Design review: a nanobody against CutA

The target is the bacterial divalent-cation tolerance protein CutA. The site spans helix, strand and loop, mixing acidic side chains with aromatic ones. All structures and binding outcomes here are computational predictions, and none comes from an assay.

Target sequence: MAKGHGEILILTTIAHTETATDFIKGLVEKRLAACVTRLPGAHSLYHWESNELTDDPELVLLIKSHHSRLAEIEKYFEDEHPYTVPELLVFDIDHIGDAYRGWLMKEIGL

Starting nanobody: QVQLQQSGGGLVQAGGSLRLSCAASGRLARKLPIGWFRQAPGKEREFVGGIRGLGGGTTYADSVRGRFTISRDDAKATVYLQMNSLKPEDTAVYYCATYVGHTSSLKESLFNIWGQGTQVTVSS

The predicted pose of the binder on its target:
């Protein structure tokens, strides 16, 4: 296992719709992400306006990529993510398996 | 700065059809979830149906399912409510509404930006 050098995990959420499928496909087809893992069964709880609690079902996406693609990913979210205020949380990967790193970098053309 | 401009409406006989339009402003217009609501005289405003943004799906209230269709024209940044098989009970002021947020839910309580309203009158 090696110390990370700009590999990132991105967390976002998205409604369970056909648009989610297209959003995910575009990330992989454009080589912006090596892999997108979708986790169903999530619910987000948050305050709306006057402290009203809102509970929404959502799909959690884990996007595996590299910091060098981040600007393009930000543009992709702006253009293609269905939310007007999309969640784009970027986590640096501190350590990564050597074989997985090699595969990831190859898949995003790095 | 999101604004909604409504058009369409009017008087129609029962069984007839009308199309309402809701034009959104701004670069986020194709992402905006649009909900349609109506308020008949003496009644509370009620949800009619909605469309999620950016190629998202639609939902409809039971009272209009199968008769009303919501569609989006991205080039015109406009959402349409096609109302077919109209009944006198459909007489109301119709509103389109939207919101800006971290979801695309069509939950009624999220809608906080409203169009000006359009009268629809269905005569028997």
């Amino acid at each position: 296992m090696a110390k990370g050098h700009g590999e990132i995990l991105i967390l976002t959420t998205i409604a369970h719709t056909e648009t989610a499928t297209d959003f995910i496909k575009g990330l992989v087809e454009k080589r912006l992400a090596a892999c997108v893992t979708r986790l169903p069964g999530a619910h987000s709880l948050y305050h709306w306006e006057s402290n009203e609690l809102t509970d929404d079902p959502e799909l959690v996406l884990l996007i595996k990529s590299h910091h060098s693609r981040l600007a393009e990913i930000e543009k992709y979210f702006e253009d293609e993510h269905p939310y007007t205020v999309p969640e784009l949380l970027v986590f640096d990967i501190d350590h990564i398996g050597d074989a997985y790193r090699g595969w990831l970098m190859k898949e995003i053309g790095l | 700065q999101v604004q909604l401009q409504q058009s369409g409406g009017g008087l129609v006989q029962a069984g007839g059809s009308l199309r309402l339009s809701c034009a959104a402003s701004g670069r986020l217009a194709r992402k905006l979830p649009i909900g349609w609501f109506r308020q008949a005289p003496g009644k509370e405003r009620e949800f009619v149906g909605g469309i999620r943004g950016l190629g998202g799906g639609t939902t409809y209230a039971d009272s209009v399912r199968g008769r009303f269709t919501i569609s989006r024209d991205d080039a015109k940044a406009t959402v349409y409510l096609q109302m077919n098989s109209l009944k006198p009970e459909d007489t109301a002021v119709y509103y389109c509404a939207t919101y800006v947020g971290h979801t695309s839910s069509l939950k009624e309580s999220l809608f906080n930006i409203w169009g000006q309203g359009t009268q629809v009158t269905v005569s028997s």

Residues are numbered sequentially along each chain, not by an antibody scheme. The nanobody's CDR1 and CDR2 loops face target Thr19 and the stretch from Phe77 to Thr84, while CDR3 reaches across Tyr46, Trp48, Glu49, Asp56 and Tyr83 to Val85. Every edit is to the nanobody, and each mutant is compared with the baseline, the best design so far.

The first mutant changes valine 100 to aspartate in CDR3, where the valine only grazes target Trp48, Thr84 and Val85. Predicted affinity decreases sharply. The complex cannot be modelled reliably, perhaps because a charge is poorly tolerated in these largely nonpolar surroundings.

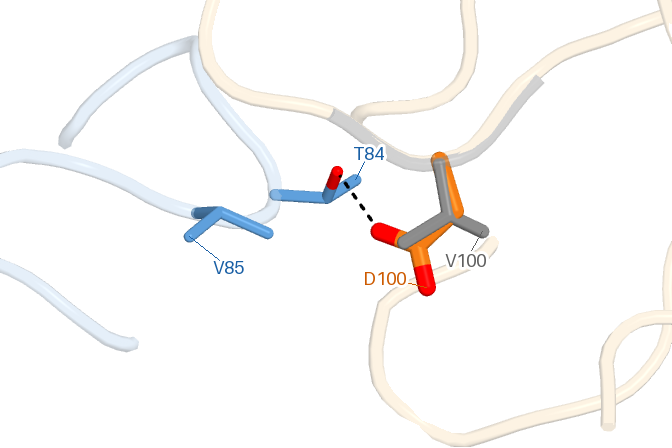
Valine 100 to aspartate near target Thr84 and Val85, with the old side chain gray, the new one orange and target residues blue. Each close-up shows one of several predicted models, with close polar atoms joined by dashes; the discussion ignores those that don't recur across predictions.

Next come leucine 54 to lysine in CDR2, and histidine 102 to methionine and asparagine 112 to histidine in CDR3. Leu54 rests on target Glu80 and Pro82 and bonds to Thr19 through its backbone, His102 lies against Tyr46 and Val85, and Asn112 hydrogen-bonds to Glu49. Predicted affinity is about the same, so the edits are dropped. Lys54 gains a salt bridge to Glu80 and Met102 keeps the histidine's partners, but the bond to Glu49 goes, as does one from the nanobody's Ser109 backbone to Trp48. Gains and losses may cancel.

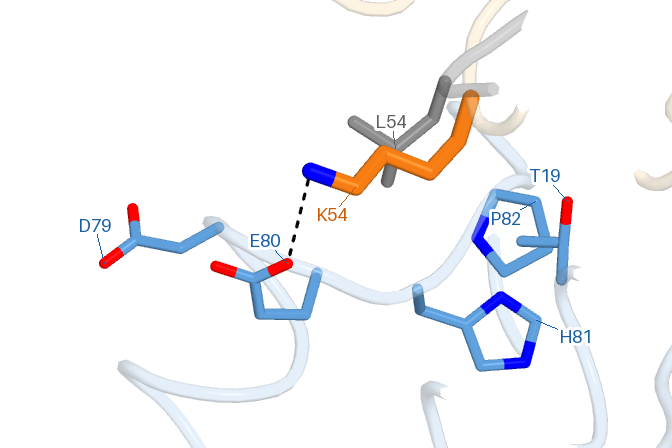
Leucine 54 to lysine, with target Thr19, Glu80 and Pro82.

Another mutant combines threonine 103 to glycine, leucine 110 to aspartate and asparagine 112 to aspartate. These CDR3 residues respectively hydrogen-bond to target Asp56, lie against Trp48 and hydrogen-bond to Glu49. It is expected to be a weaker binder. No dependable binding position emerges; placing carboxylates beside Trp48 and Glu49 could be costly, but the edits cannot be separated here.

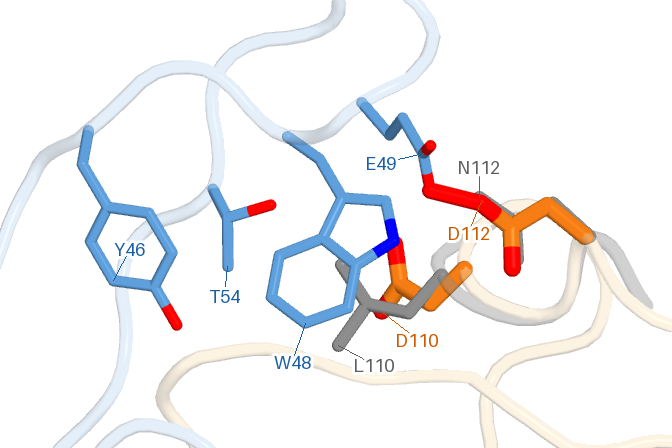
Leucine 110 to aspartate and asparagine 112 to aspartate, with target Tyr46, Trp48 and Glu49.

Serine 104 to lysine alters a CDR3 residue that sits against target Tyr83. Predicted affinity decreases. The mutant's placement is uncertain, and a long, positive side chain may simply fit this spot poorly.

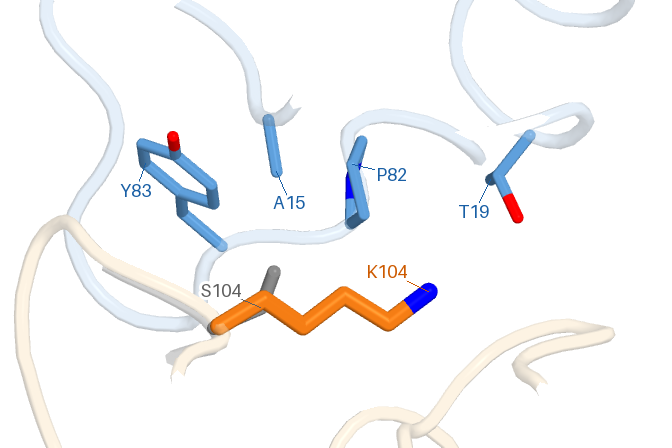
Serine 104 to lysine, with target Ala15, Pro82 and Tyr83.

Leucine 110 to aspartate is now tried alone, replacing the side chain that lies on target Trp48. This mutant is expected to be a weaker binder, and it lacks a trustworthy bound structure. The indole ring probably prefers a hydrophobic partner to a carboxylate, which is costly to strip of water.

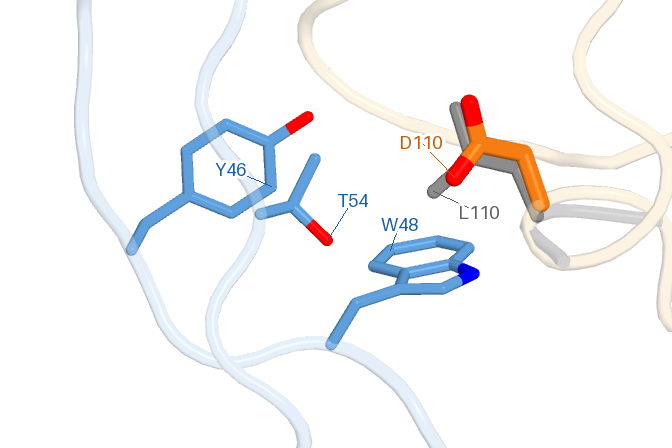
Leucine 110 to aspartate, with target Tyr46, Trp48 and Thr54.

Histidine 102 to aspartate replaces the ring that touches target Tyr46 and Val85. Predicted affinity is essentially unchanged, and the baseline stays. Asp102 leans on Tyr83 instead and comes close to the like charges of Glu58 and Glu87. The contacts do not explain why this costs so little.

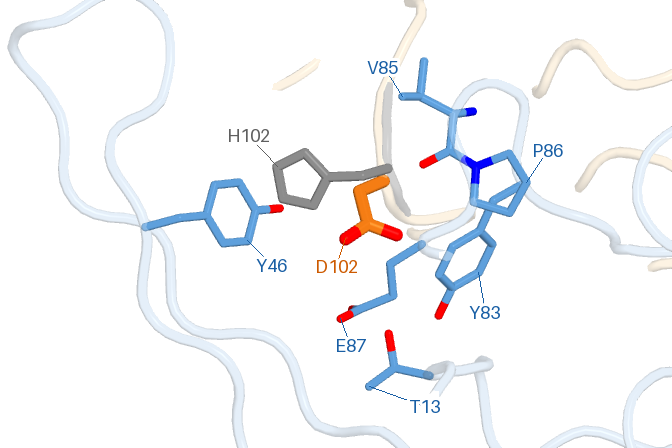
Histidine 102 to aspartate, with target Tyr46, Tyr83, Val85 and Glu87.

Leucine 28 to methionine in CDR1 comes with arginine 52 to phenylalanine in CDR2 and leucine 110 to glycine. Leu28 touches target Thr84, Arg52 skims Ala15 and Thr17, and Leu110 covers Trp48. The mutant is expected to be a much weaker binder, with no credible docking arrangement. Uncovering Trp48 is a plausible contributor, though the other edits may matter too.

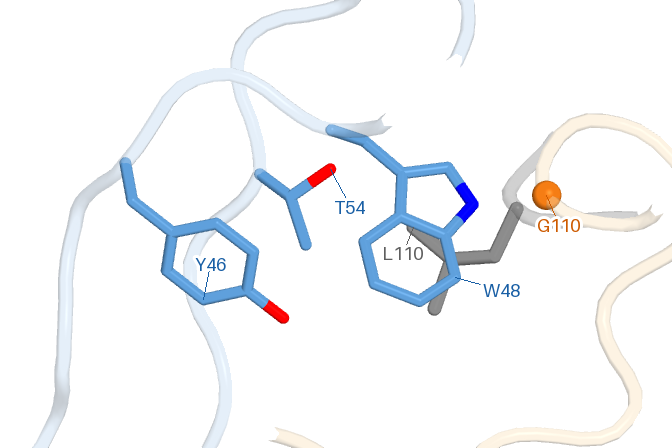
Leucine 110 to glycine, with target Tyr46, Trp48 and Thr54.

Serine 104 to aspartate revisits the position against target Tyr83. Predicted affinity increases, and this mutant becomes the baseline. Asp104 rests on the same tyrosine, so no new contact explains the gain. A short carboxylate might help hold CDR3 in its bound shape.

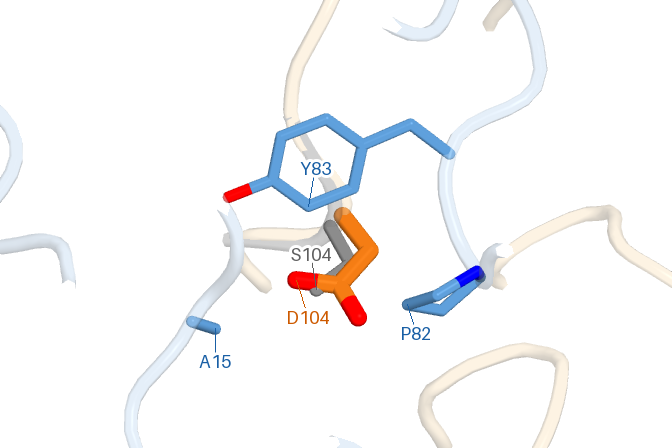
Serine 104 to aspartate, with target Ala15, Pro82 and Tyr83.

Lysine 31 to threonine, in CDR1, replaces a side chain that hydrogen-bonds to the target backbone at Phe77, Glu78, His81 and Tyr83. Predicted affinity decreases. Thr31 only brushes His81, Pro82 and Thr84, while the nanobody's Leu54 loses Pro82 and its Thr103 loses the bond to Asp56. Threonine is probably too short to reach the carbonyls at the helix end, which suit lysine's ammonium group.

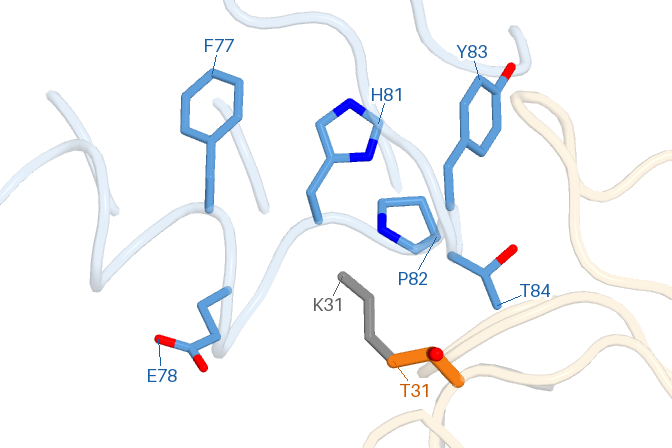
Lysine 31 to threonine, with target Phe77, Glu78, His81 and Tyr83.

Threonine 103 to serine trims a methyl from the residue that hydrogen-bonds to target Asp56. Predicted affinity holds roughly level, and the edit is not kept. Ser103 loses the bond, the nanobody's His102 trades Val85 for Tyr83, and Asp104 picks up Pro82. The bond appears dispensable, perhaps because the loop adjusts.

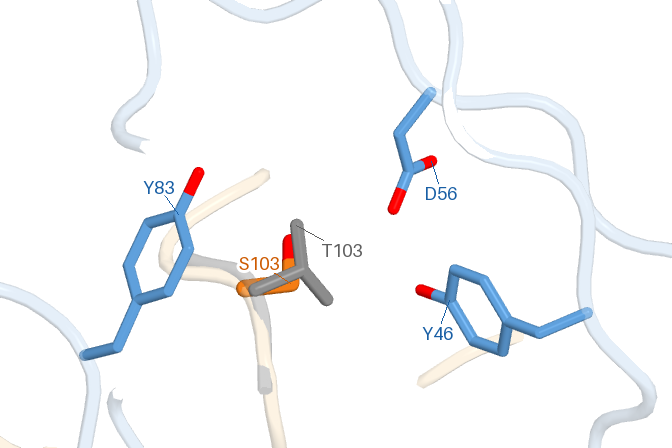
Threonine 103 to serine, with target Tyr46, Asp56 and Tyr83.

Aspartate 104 to glycine removes the side chain lying on target Tyr83. The result is expected to be a far weaker binder, and its position on the target is unresolved. Glycine likely both sacrifices the packing and loosens the loop.

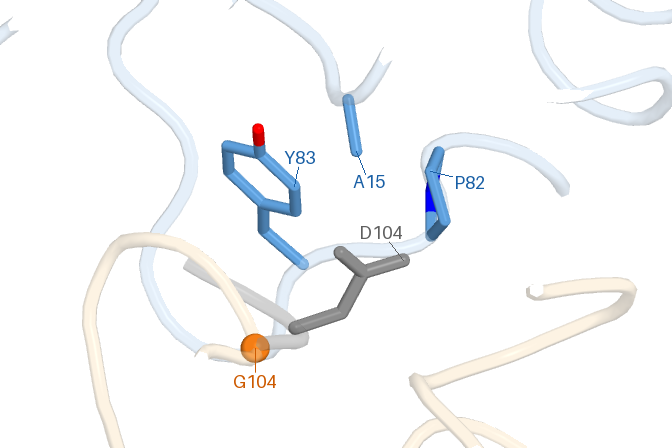
Aspartate 104 to glycine, with target Ala15, Pro82 and Tyr83.

Lysine 31 to alanine also replaces the side chain bonded to the target backbone from Phe77 to Tyr83. Predicted affinity decreases. Ala31 makes only faint contact with Pro82 and Thr84. As with threonine, the nanobody's Leu54 leaves Pro82 and cedes its Thr19 bond to Gly55, suggesting that the lysine helps seat CDR2 as well.

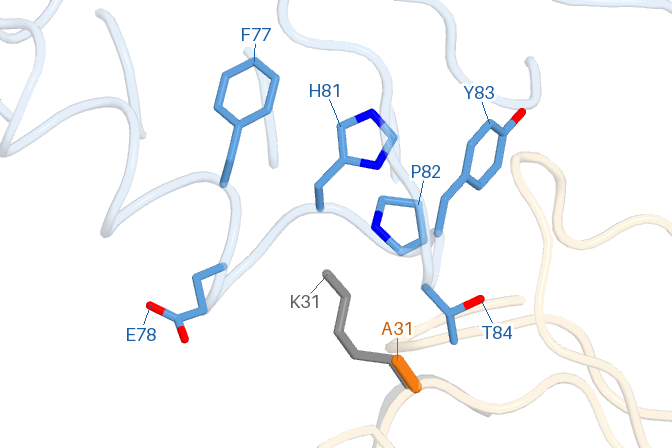
Lysine 31 to alanine, with target Phe77, Glu78, His81 and Tyr83.

Glycine 55 to aspartate adds a side chain where CDR2 scarcely meets target Thr19. This mutant is expected to be a weaker binder. Asp55 of the nanobody touches and hydrogen-bonds to Thr19, but Leu54 loses its own bond there. One bond merely replaces another, and the negative charge may be unwelcome near target Glu80.

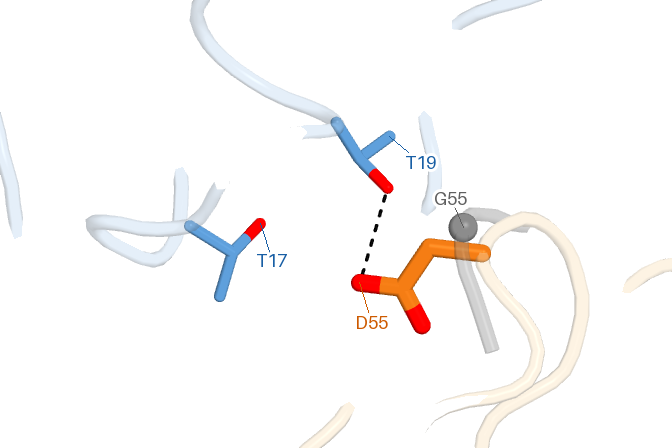
Glycine 55 to aspartate, with target Thr17 and Thr19.

Threonine 103 to isoleucine exchanges the hydroxyl bonded to target Asp56 for hydrocarbon. Predicted affinity decreases. Ile103 presses on Asp56 and Glu58, and the nanobody's His102 loses Val85. Since serine gives up the same contacts harmlessly, nonpolar bulk against the carboxylates is the likelier problem.

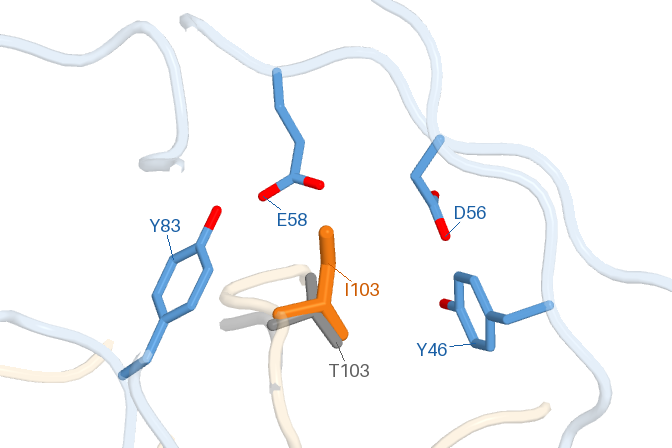
Threonine 103 to isoleucine, with target Tyr46, Asp56 and Glu58.

The next mutant combines arginine 27 to lysine in CDR1, glycine 55 to lysine and histidine 102 to methionine. Arg27 forms a salt bridge with target Glu78, Gly55 is just within reach of Thr19, and His102 contacts Tyr46 and Val85. It is expected to be a stronger binder, and all three edits enter the baseline. Lys27 and Met102 keep their predecessors' partners, while Lys55 forms a salt bridge with Glu80 and takes over the backbone bond to Thr19. The nanobody's Thr103 now touches Asp56 without bonding. Reaching Glu80 while keeping Leu54 may explain the gain, but no edit is isolated.

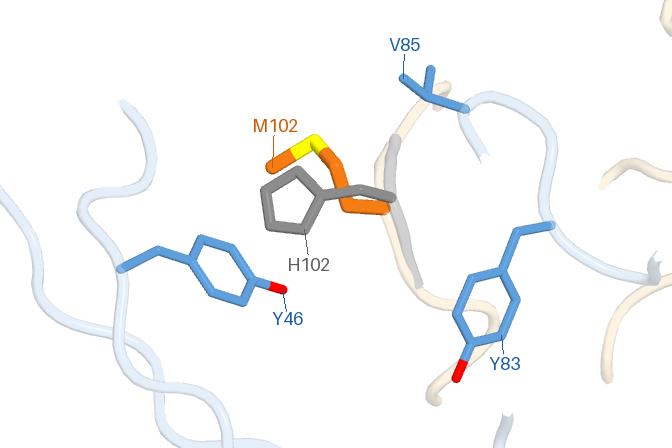
Histidine 102 to methionine, with target Tyr46, Tyr83 and Val85.

Arginine 30 to asparagine in CDR1 is joined by threonine 103 to glycine and aspartate 104 to alanine. Arg30 bonds to the backbone of target Asp79, Thr103 rests on Asp56, and Asp104 on Tyr83. Predicted affinity decreases steeply. Asn30 finds no lasting partner and Gly103 only grazes Tyr83, although Ala104 still lies against it. Lost contacts and a floppier CDR3 may share the blame.

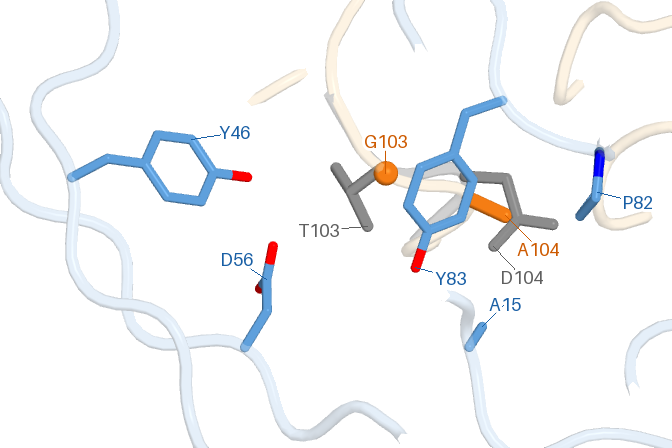
Aspartate 104 to alanine and threonine 103 to glycine, with target Tyr46, Asp56 and Tyr83.

Leucine 32 to glutamine in CDR1 accompanies tyrosine 99 to phenylalanine and lysine 107 to tyrosine in CDR3. Leu32 skims target Thr84, Tyr99 lies against Trp48, and Lys107 makes a salt bridge with Asp56 and bonds to the target's Asp55 backbone. This mutant is expected to be a much weaker binder. Gln32 remains peripheral, Phe99 hardly reaches Trp48, and Tyr107 touches Thr54 and hydrogen-bonds to Asp56. Losing the charge pair and loosening the aromatic contact could both contribute.

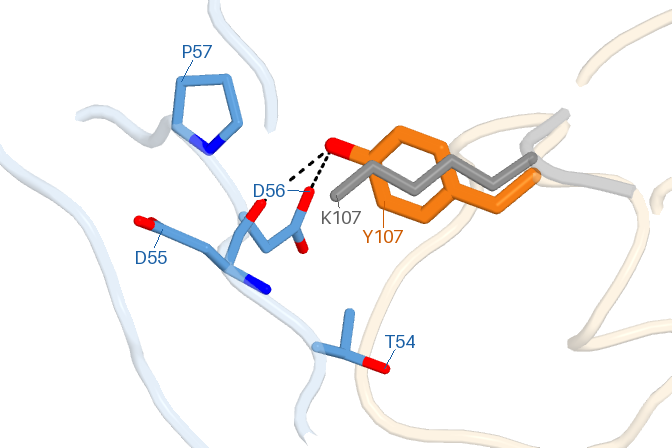
Lysine 107 to tyrosine, with target Thr54, Asp55 and Asp56.

Arginine 30 to tyrosine replaces the side chain bonded to the backbone of target Asp79. Predicted affinity increases, making this the baseline. Tyr30 bonds to the Glu78 backbone instead. The nanobody's Lys31 gives up that partner but settles on Thr84, and Leu54 gains a backbone-to-backbone bond with Pro82. The benefit may come from better seating of CDR1 and CDR2 together.

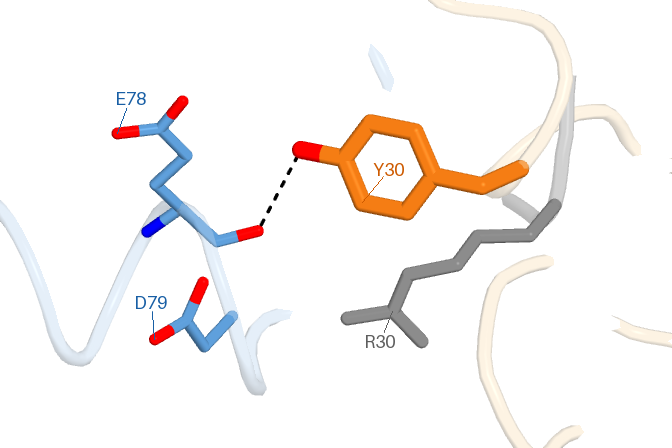
Arginine 30 to tyrosine, with target Glu78 and Asp79.

Lysine 55 to arginine is combined with aspartate 104 to glycine and leucine 110 to alanine. Lys55 engages target Thr19 and Glu80, Asp104 touches Tyr83, and Leu110 covers Trp48. Predicted affinity decreases greatly. Arg55 keeps the lysine's contacts, but Gly104 nearly loses Tyr83, Ala110 offers Trp48 only a backbone bond, and Leu54 stops packing on Pro82. New bonds from the nanobody's Thr103 to Tyr46 and Asp56 do not compensate. Glycine at 104 is a likely contributor, given its effect alone.

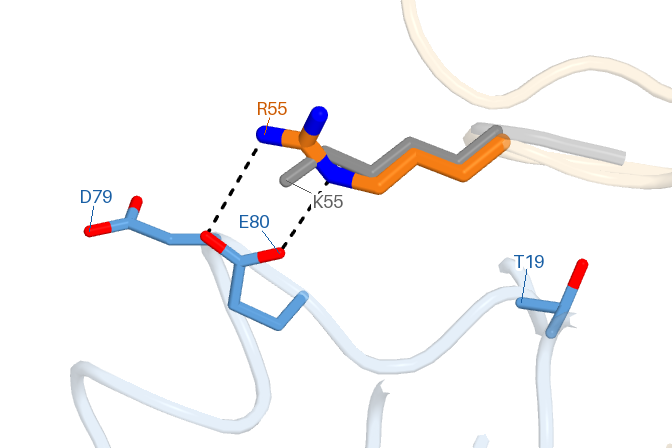
Lysine 55 to arginine, with target Thr19, Asp79 and Glu80.

The best design carries arginine 27 to lysine, arginine 30 to tyrosine, glycine 55 to lysine, histidine 102 to methionine and serine 104 to aspartate. It is expected to be a much stronger binder than the start, and its interface is modelled with confidence.

Final nanobody: QVQLQQSGGGLVQAGGSLRLSCAASGKLAYKLPIGWFRQAPGKEREFVGGIRGLKGGTTYADSVRGRFTISRDDAKATVYLQMNSLKPEDTAVYYCATYVGMTDSLKESLFNIWGQGTQVTVSS

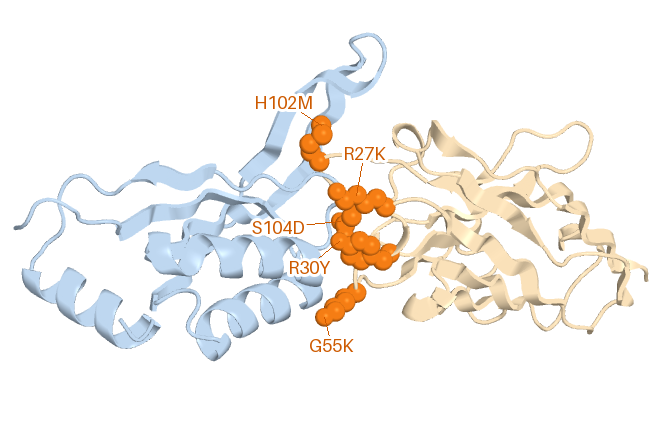
The whole final complex, with the target pale blue, the nanobody pale orange and the side chains that differ from the start as orange spheres.

Against this target, the predictions favor lysine at nanobody position 31 to reach the backbone around Phe77, His81 and Tyr83, with tyrosine at 30 beside it. In CDR3 they favor aspartate at 104 against Tyr83, leucine at 110 on Trp48, valine over aspartate at 100, and a small polar residue at 103. Position 102 is more forgiving. The model also pairs the nanobody's Gly101 backbone with target Val85, Leu54 with Pro82, Tyr99 with Trp48 and Asn112 with Glu49. Lysines at 55 and 107 complement target Glu80 and Asp56, though the support for them comes from combined edits.

The predictions argue against short side chains at 31, aspartate at 55, 100 or 110, isoleucine at 103, and glycine or lysine at 104. Although the site is acidic, they favor positive charge where it can reach a specific partner, while preserving the packing on target Trp48 and Tyr83.